# Mutations in a minibinder against a Strongyloidea transthyretin-like protein

The target was a transthyretin-like protein from Strongyloidea, or possibly one domain of it.

Target sequence: MIRLFVIVSILFMGAAFRDQSIAVKGRLICGAKPATDVLLKLWDEDIAWPDPHDLLDQSYSNSSGEFHLTGATREFTAMEPVLSIYHDCNDGIKSGMRKLSFGLPDQYITAGLTPAKVADIGVINLELSYKEEERVDVYEEIAIEKEFILFSDRLK

Starting binder sequence: MIYLKTDKDGNLYYLPKVFDKDGKELYADQIVINPKDPDKTKTYARITDKDGKVIADDKNPFTLLQ

All structures and binding outcomes described here were computed, and none was measured in an assay.

## Round 1: Leu4→Ile/Lys17→Leu

Leu4→Ile/Lys17→Leu was predicted to help binding greatly relative to the starting design. Binder Lys17 had been hydrogen-bonded, backbone to backbone, with target Lys131, which brought like charges close together. Leu17 kept that pairing and rested against the lysine without the charge. Binder Ile4, like the leucine before it, touched target Phe102, Pro105 and Ile121 and bonded to the Gly103 backbone. Relief of repulsion was a plausible explanation, although neither mutation was tested alone. This variant became the baseline.

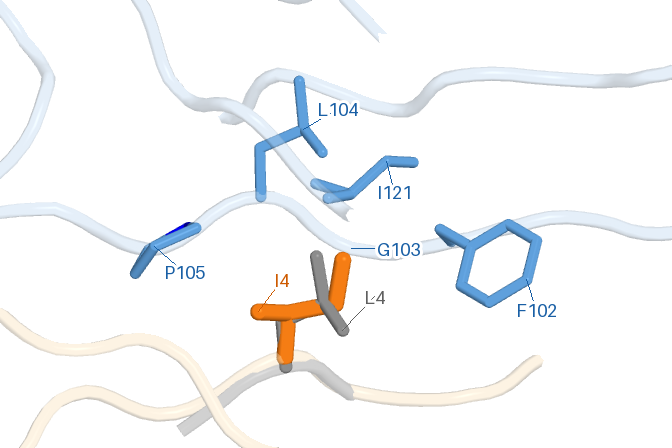
Leu4→Ile, with the old side chain in gray, the new one in orange and target residues including Phe102, Pro105 and Ile121 in blue. In every panel, a dashed line is a polar contact in that particular model; the text counts only contacts that most of the models share.

## Round 2: Tyr3→Asp/Phe19→Thr

Predicted engagement of the target waned sharply with Tyr3→Asp/Phe19→Thr. Binder position 3 only grazed target Gly103 in either form. The binder's Phe19 had lain against target Ser129 and Lys131, whereas Thr19 kept the backbone pairing and added a hydrogen bond to Ser129 but lost the packing, perhaps a poor exchange. Elsewhere, the backbone of binder Gly10 lost its hydrogen bond to target Tyr108. Neither mutation was kept.

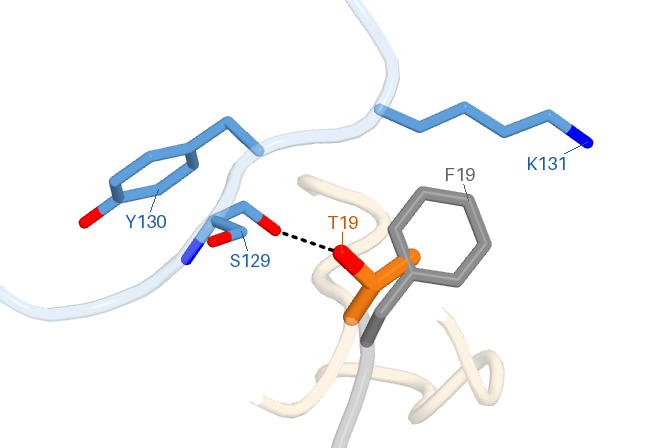
Phe19→Thr beside target Ser129, Tyr130 and Lys131.

## Round 3: Ile4→Val/Leu12→Arg

Under Ile4→Val/Leu12→Arg, the modeled interaction was strongly disfavored, and the binder could not be placed reliably. In the baseline, binder Leu12 occupied a largely nonpolar patch formed by target Pro105, Tyr108, Ala119, Asp120 and Ile121. A long, charged arginine may have fitted poorly there, and the smaller valine may have underfilled the adjoining site. The baseline was retained.

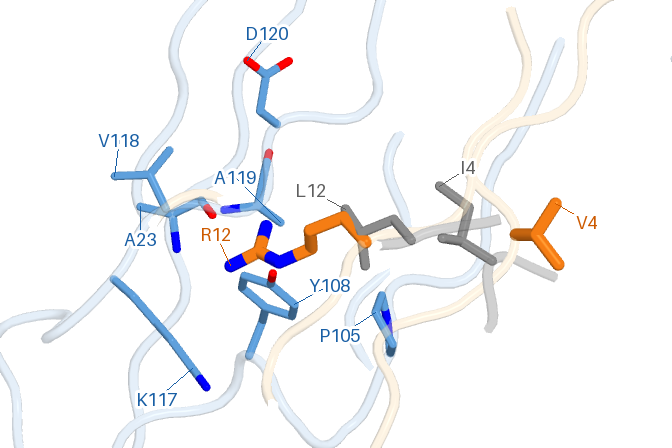
Leu12→Arg and Ile4→Val overlaid on the baseline pose, near target Pro105, Tyr108 and Ala119.

## Round 4: Val18→Trp/Thr63→Lys

Versus the baseline, Val18→Trp/Thr63→Lys was predicted to be much the weaker binder. Binder Val18 had touched target Leu128, Ser129 and Tyr130. Trp18 lost Ser129, while binder position 63 had no stable contact before or after. The binder's Gly10 also lost its bond to target Tyr108, and its Leu12 parted from target Ile121, suggesting that the bulky indole may have shifted the binder. The variant was dropped.

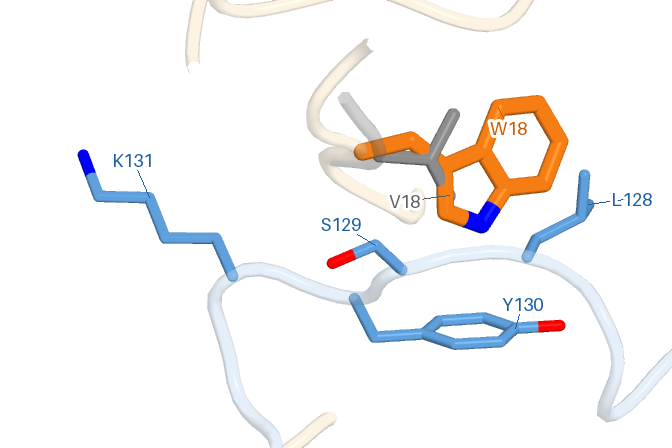
Val18→Trp beside target Leu128, Ser129 and Tyr130.

## Round 5: Leu12→Tyr/Glu25→Tyr

The prediction was that Leu12→Tyr/Glu25→Tyr, if made, would severely compromise binding. No dependable arrangement of the complex emerged. A neutral tyrosine could not reproduce the salt bridge from binder Glu25 to target Lys131, and a rigid ring may have been too large for the site of binder Leu12. The baseline stood.

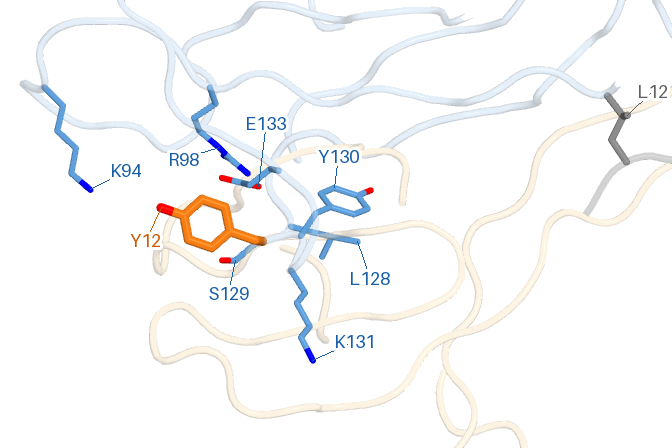
The Leu12→Tyr variant overlaid on the baseline pose, with target residues including Leu128, Tyr130 and Lys131.

## Round 6: Phe19→Thr/Asn34→Gly

For Phe19→Thr/Asn34→Gly, binding was expected to be far weaker than the baseline's. Binder Thr19 again traded packing against target Ser129 and Lys131 for a hydrogen bond. Binder Asn34 had been hydrogen-bonded to target Tyr108, but glycine merely brushed target Asp120. Binder Thr6 and Gly10 also lost hold of Tyr108, so both regions may have contributed. Neither mutation was carried forward.

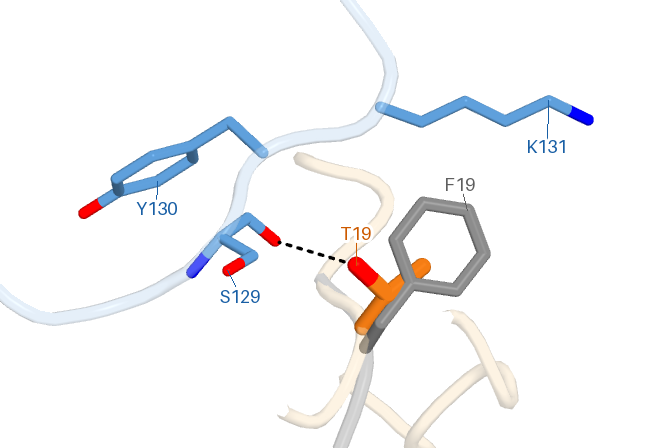
Phe19→Thr with target Ser129 through Lys131.

## Round 7: Leu12→Ile/Glu25→Asp/Gln30→Leu

Leu12→Ile/Glu25→Asp/Gln30→Leu was predicted to hurt binding badly, and the binder's placement became uncertain. Isoleucine branches closer to the backbone than leucine, and the shorter aspartate may not have reached target Lys131. A leucine side chain also could not replace the hydrogen bond from binder Gln30 to the backbone of target Val123. Any of these could have mattered, and the baseline was kept.

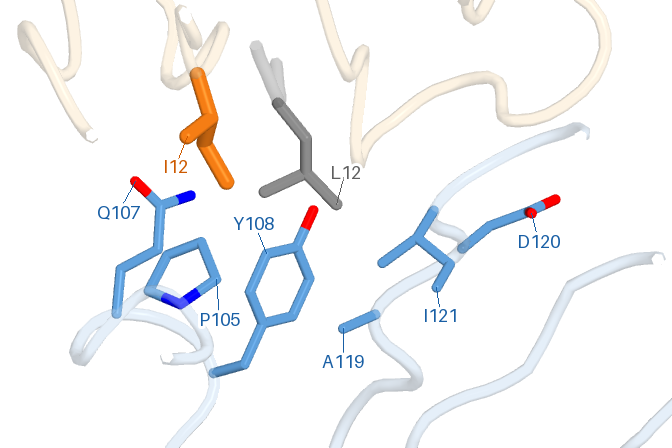
Leu12→Ile among target Pro105, Tyr108, Ala119 and Ile121.

## Round 8: Leu12→Tyr/Ala28→Gly/Thr41→Tyr

Computed engagement fell steeply with Leu12→Tyr/Ala28→Gly/Thr41→Tyr, leaving no trustworthy model of the complex. Binder Ala28 and Thr41 had made only glancing contact with target Leu128 and Asp120, respectively. Replacing the well-packed binder Leu12 was therefore a likely cause, though added flexibility from glycine or bulk at position 41 could not be excluded. The variant was set aside.

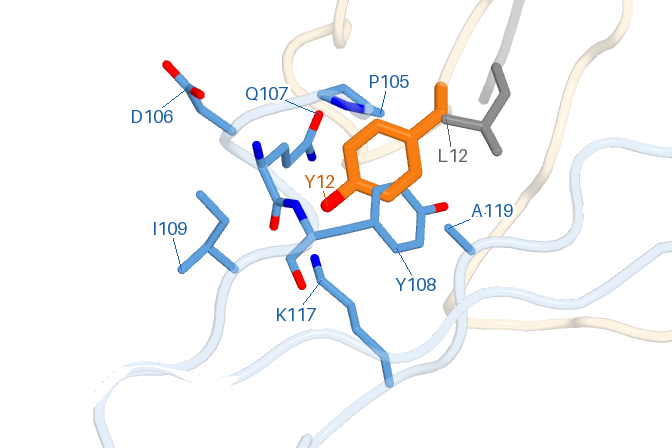
Leu12→Tyr overlaid on the baseline pose, near target Pro105, Tyr108 and Ala119.

## Round 9: Tyr3→Met/Phe19→Tyr/Leu64→Lys

Under Tyr3→Met/Phe19→Tyr/Leu64→Lys, the predicted interaction was essentially unaffected. Unlike threonine, binder Tyr19 preserved the packing against target Ser129 and Lys131, consistent with a preference for an aromatic ring there. Binder Met3 settled against target Gly103, while binder Lys64 gave up a marginal contact with target Glu127. The baseline did not change.

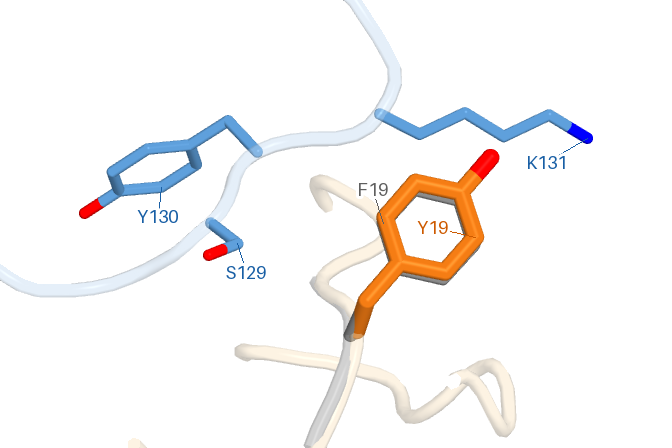
Phe19→Tyr beside target Ser129, Tyr130 and Lys131.

## Round 10: Tyr3→Phe/Tyr14→Phe

Versus the baseline, Tyr3→Phe/Tyr14→Phe was modeled as about an equally good binder. Binder Phe14 lost the tyrosine's packing and hydrogen bond with target Ile121, but stayed against Phe102 and reached Ile124. Binder Gln30 gained a bond to the Ile121 backbone, possibly compensating, and binder position 3 remained peripheral. The mutations were not adopted.

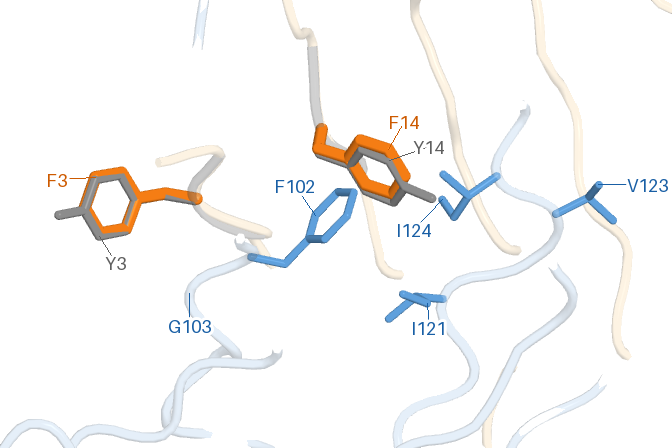
Tyr14→Phe and Tyr3→Phe with target Phe102, Gly103, Ile121 and Ile124.

## Round 11: Ile4→Leu/Lys5→Phe/Pro16→Ser

If made, Ile4→Leu/Lys5→Phe/Pro16→Ser was expected to impair binding greatly, and no clear binding mode was found. Leucine at binder position 4 had been accommodated in the starting design, and binder Lys5 had no persistent target contact. Binder Pro16 had rested against target Tyr130, so serine may have removed both a nonpolar contact and a restraint on the loop. The effects could not be separated, and the baseline remained.

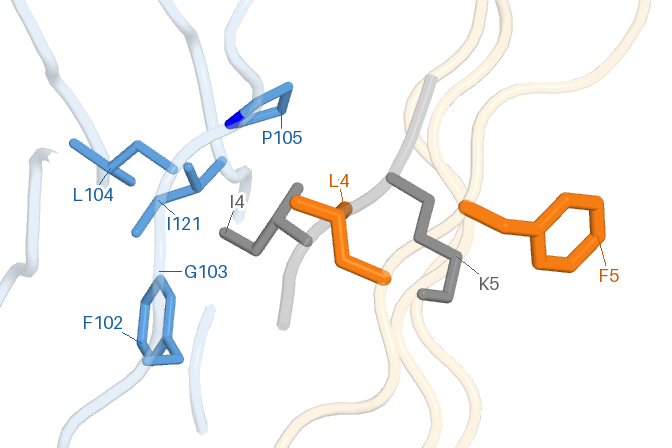
Ile4→Leu and Lys5→Phe near target Phe102, Pro105 and Ile121.

## Round 12: Met1→Ile/Pro16→Ala/Phe19→Tyr

For Met1→Ile/Pro16→Ala/Phe19→Tyr, expected binding was much weaker than the baseline's, with the binder's position unresolved. Because Tyr19 had been tolerated in round 9, the other mutations were likelier causes. Branched isoleucine may not have followed binder Met1 across target Val82, Ser101, Phe102 and Gly103, and alanine offered target Tyr130 less surface than proline. The variant was discarded.

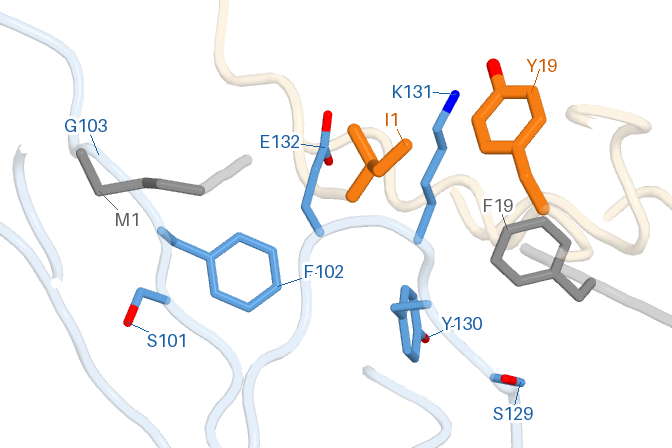
Met1→Ile and Phe19→Tyr overlaid on the baseline pose, with target Ser101, Phe102, Ser129 and Lys131.

## Round 13: Thr6→Val/Phe19→Thr/Asn34→Gly

Thr6→Val/Phe19→Thr/Asn34→Gly hurt predicted binding severely. Binder Val6 still touched target Pro105 and Gln107 but no longer Tyr108, which also lost its hydrogen bonds to binder positions 10 and 34. Binder Thr19 retained only its backbone pairing with target Ser129. Valine thus failed to rescue the pair from round 6, despite new contacts elsewhere, and the baseline was kept.

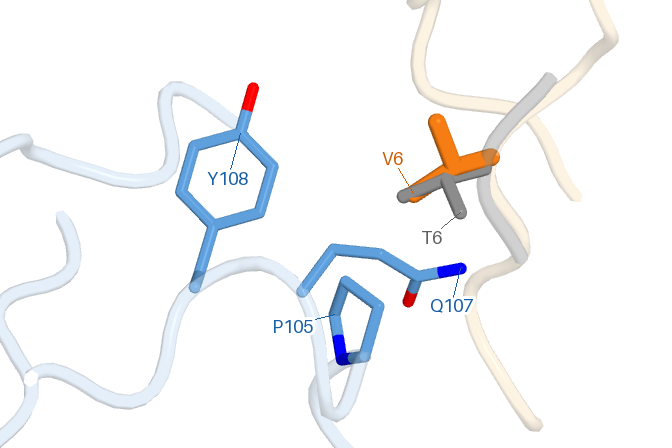
Thr6→Val beside target Pro105, Gln107 and Tyr108.

## Round 14: Met1→Lys/Val32→Phe/Thr43→Ser

Modeled engagement waned greatly with Met1→Lys/Val32→Phe/Thr43→Ser. Binder Lys1 gained a salt bridge to target Glu45 and a backbone hydrogen bond to Glu132, but left Phe102. Binder Phe32 lost the valine's contacts with target Asp120 and Ile121, binder Ser43 lost only faint contacts, and binder Gly10 again released target Tyr108. The new polar interactions apparently did not offset these losses. None of the mutations was retained.

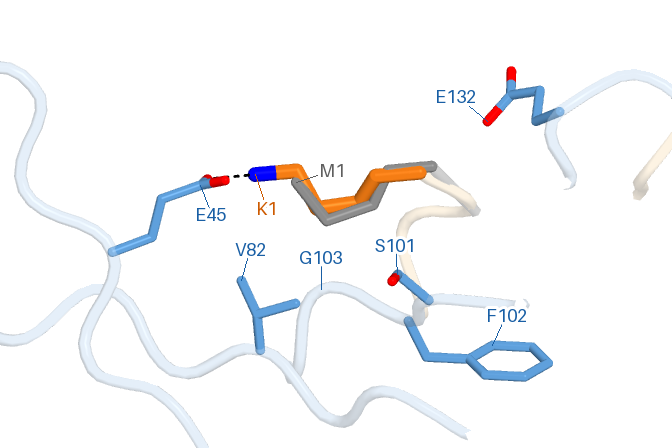
Met1→Lys with target Glu45, Val82, Phe102 and Glu132.

## Round 15: Glu25→Tyr/Leu64→Tyr

Under Glu25→Tyr/Leu64→Tyr, the computed interaction was heavily disfavored, and no reliable complex was obtained. Binder Leu64 had only skimmed target Glu127 and had been replaced without evident cost in round 9. Loss of the salt bridge between binder Glu25 and target Lys131 was thus the more plausible cause. The baseline stood.

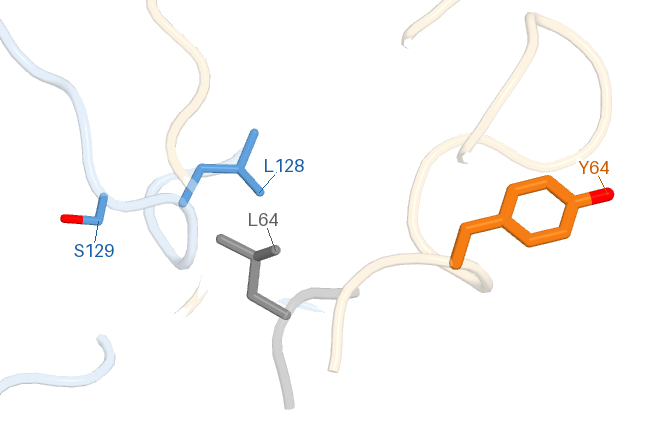
Leu64→Tyr overlaid on the baseline pose, with target Leu128 and Ser129.

## Round 16: Leu17→Ile/Phe19→Tyr/Asp29→Glu

Versus the baseline, Leu17→Ile/Phe19→Tyr/Asp29→Glu was predicted to be the stronger binder. Binder Ile17 and Tyr19 kept their predecessors' backbone pairing and packing with target Lys131 and Ser129, and binder position 29 still made no lasting contact. These local contacts did not explain the gain, although isoleucine generally suits a β-strand. Farther away, binder Pro35 gained contact with target Tyr108 and Asp120, and binder Lys36 with target Lys117, while binder Val32 left Asp120. All three mutations were carried forward.

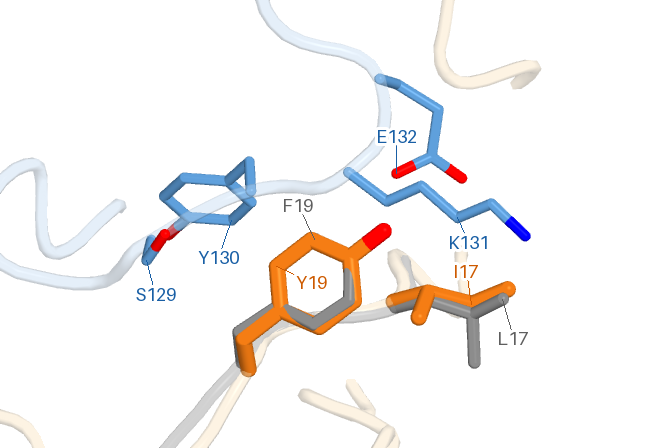
Phe19→Tyr and Leu17→Ile alongside target Ser129 through Glu132.

## Final design

The best design came from round 16 and differed from the start by Leu4→Ile/Lys17→Ile/Phe19→Tyr/Asp29→Glu. It was predicted to bind far better than the starting design, and its interface was modeled with confidence.

Final binder sequence: MIYIKTDKDGNLYYLPIVYDKDGKELYAEQIVINPKDPDKTKTYARITDKDGKVIADDKNPFTLLQ

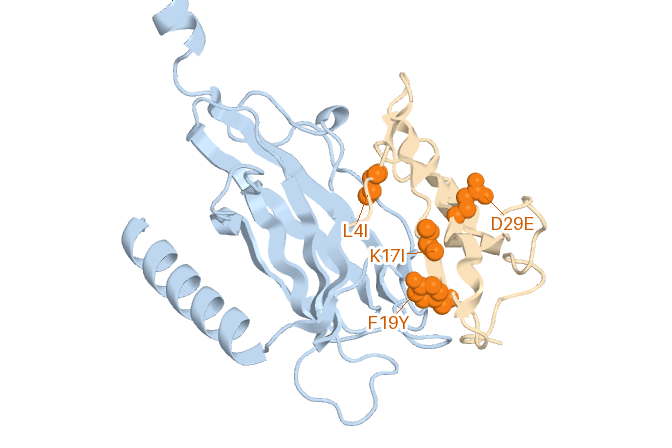
The whole final complex, with the target in pale blue, the binder in pale orange and side chains that differ from the start as orange spheres.

## What the predictions favored

The predictions favored a binder that paired its backbone with two stretches of the target and covered the adjacent nonpolar surface. At the first, binder Ile2 and Ile4 bonded to the backbone around target Ser101 and Gly103. Together with binder Met1, Leu12, Val32 and an aromatic ring at position 14, they covered target Phe102, Pro105, Tyr108 and Ile121. The hydrogen bond from binder Gly10 to target Tyr108 appeared worth preserving, since it vanished in every variant with weaker predicted binding that could still be placed.

At the second stretch, target Ser129 to Lys131, the favored binder had proline at position 16, uncharged leucine or isoleucine at 17, compact valine at 18 and phenylalanine or tyrosine at 19, with Glu25 supplying a countercharge to target Lys131. Binder position 3 was comparatively permissive.

The predictions argued against a positive charge at binder position 17, tryptophan at 18, threonine at 19, and replacement of Met1, Leu12, Pro16 or Glu25, even by the similar residues tried. Because every round combined mutations, these preferences for individual positions remained inferences.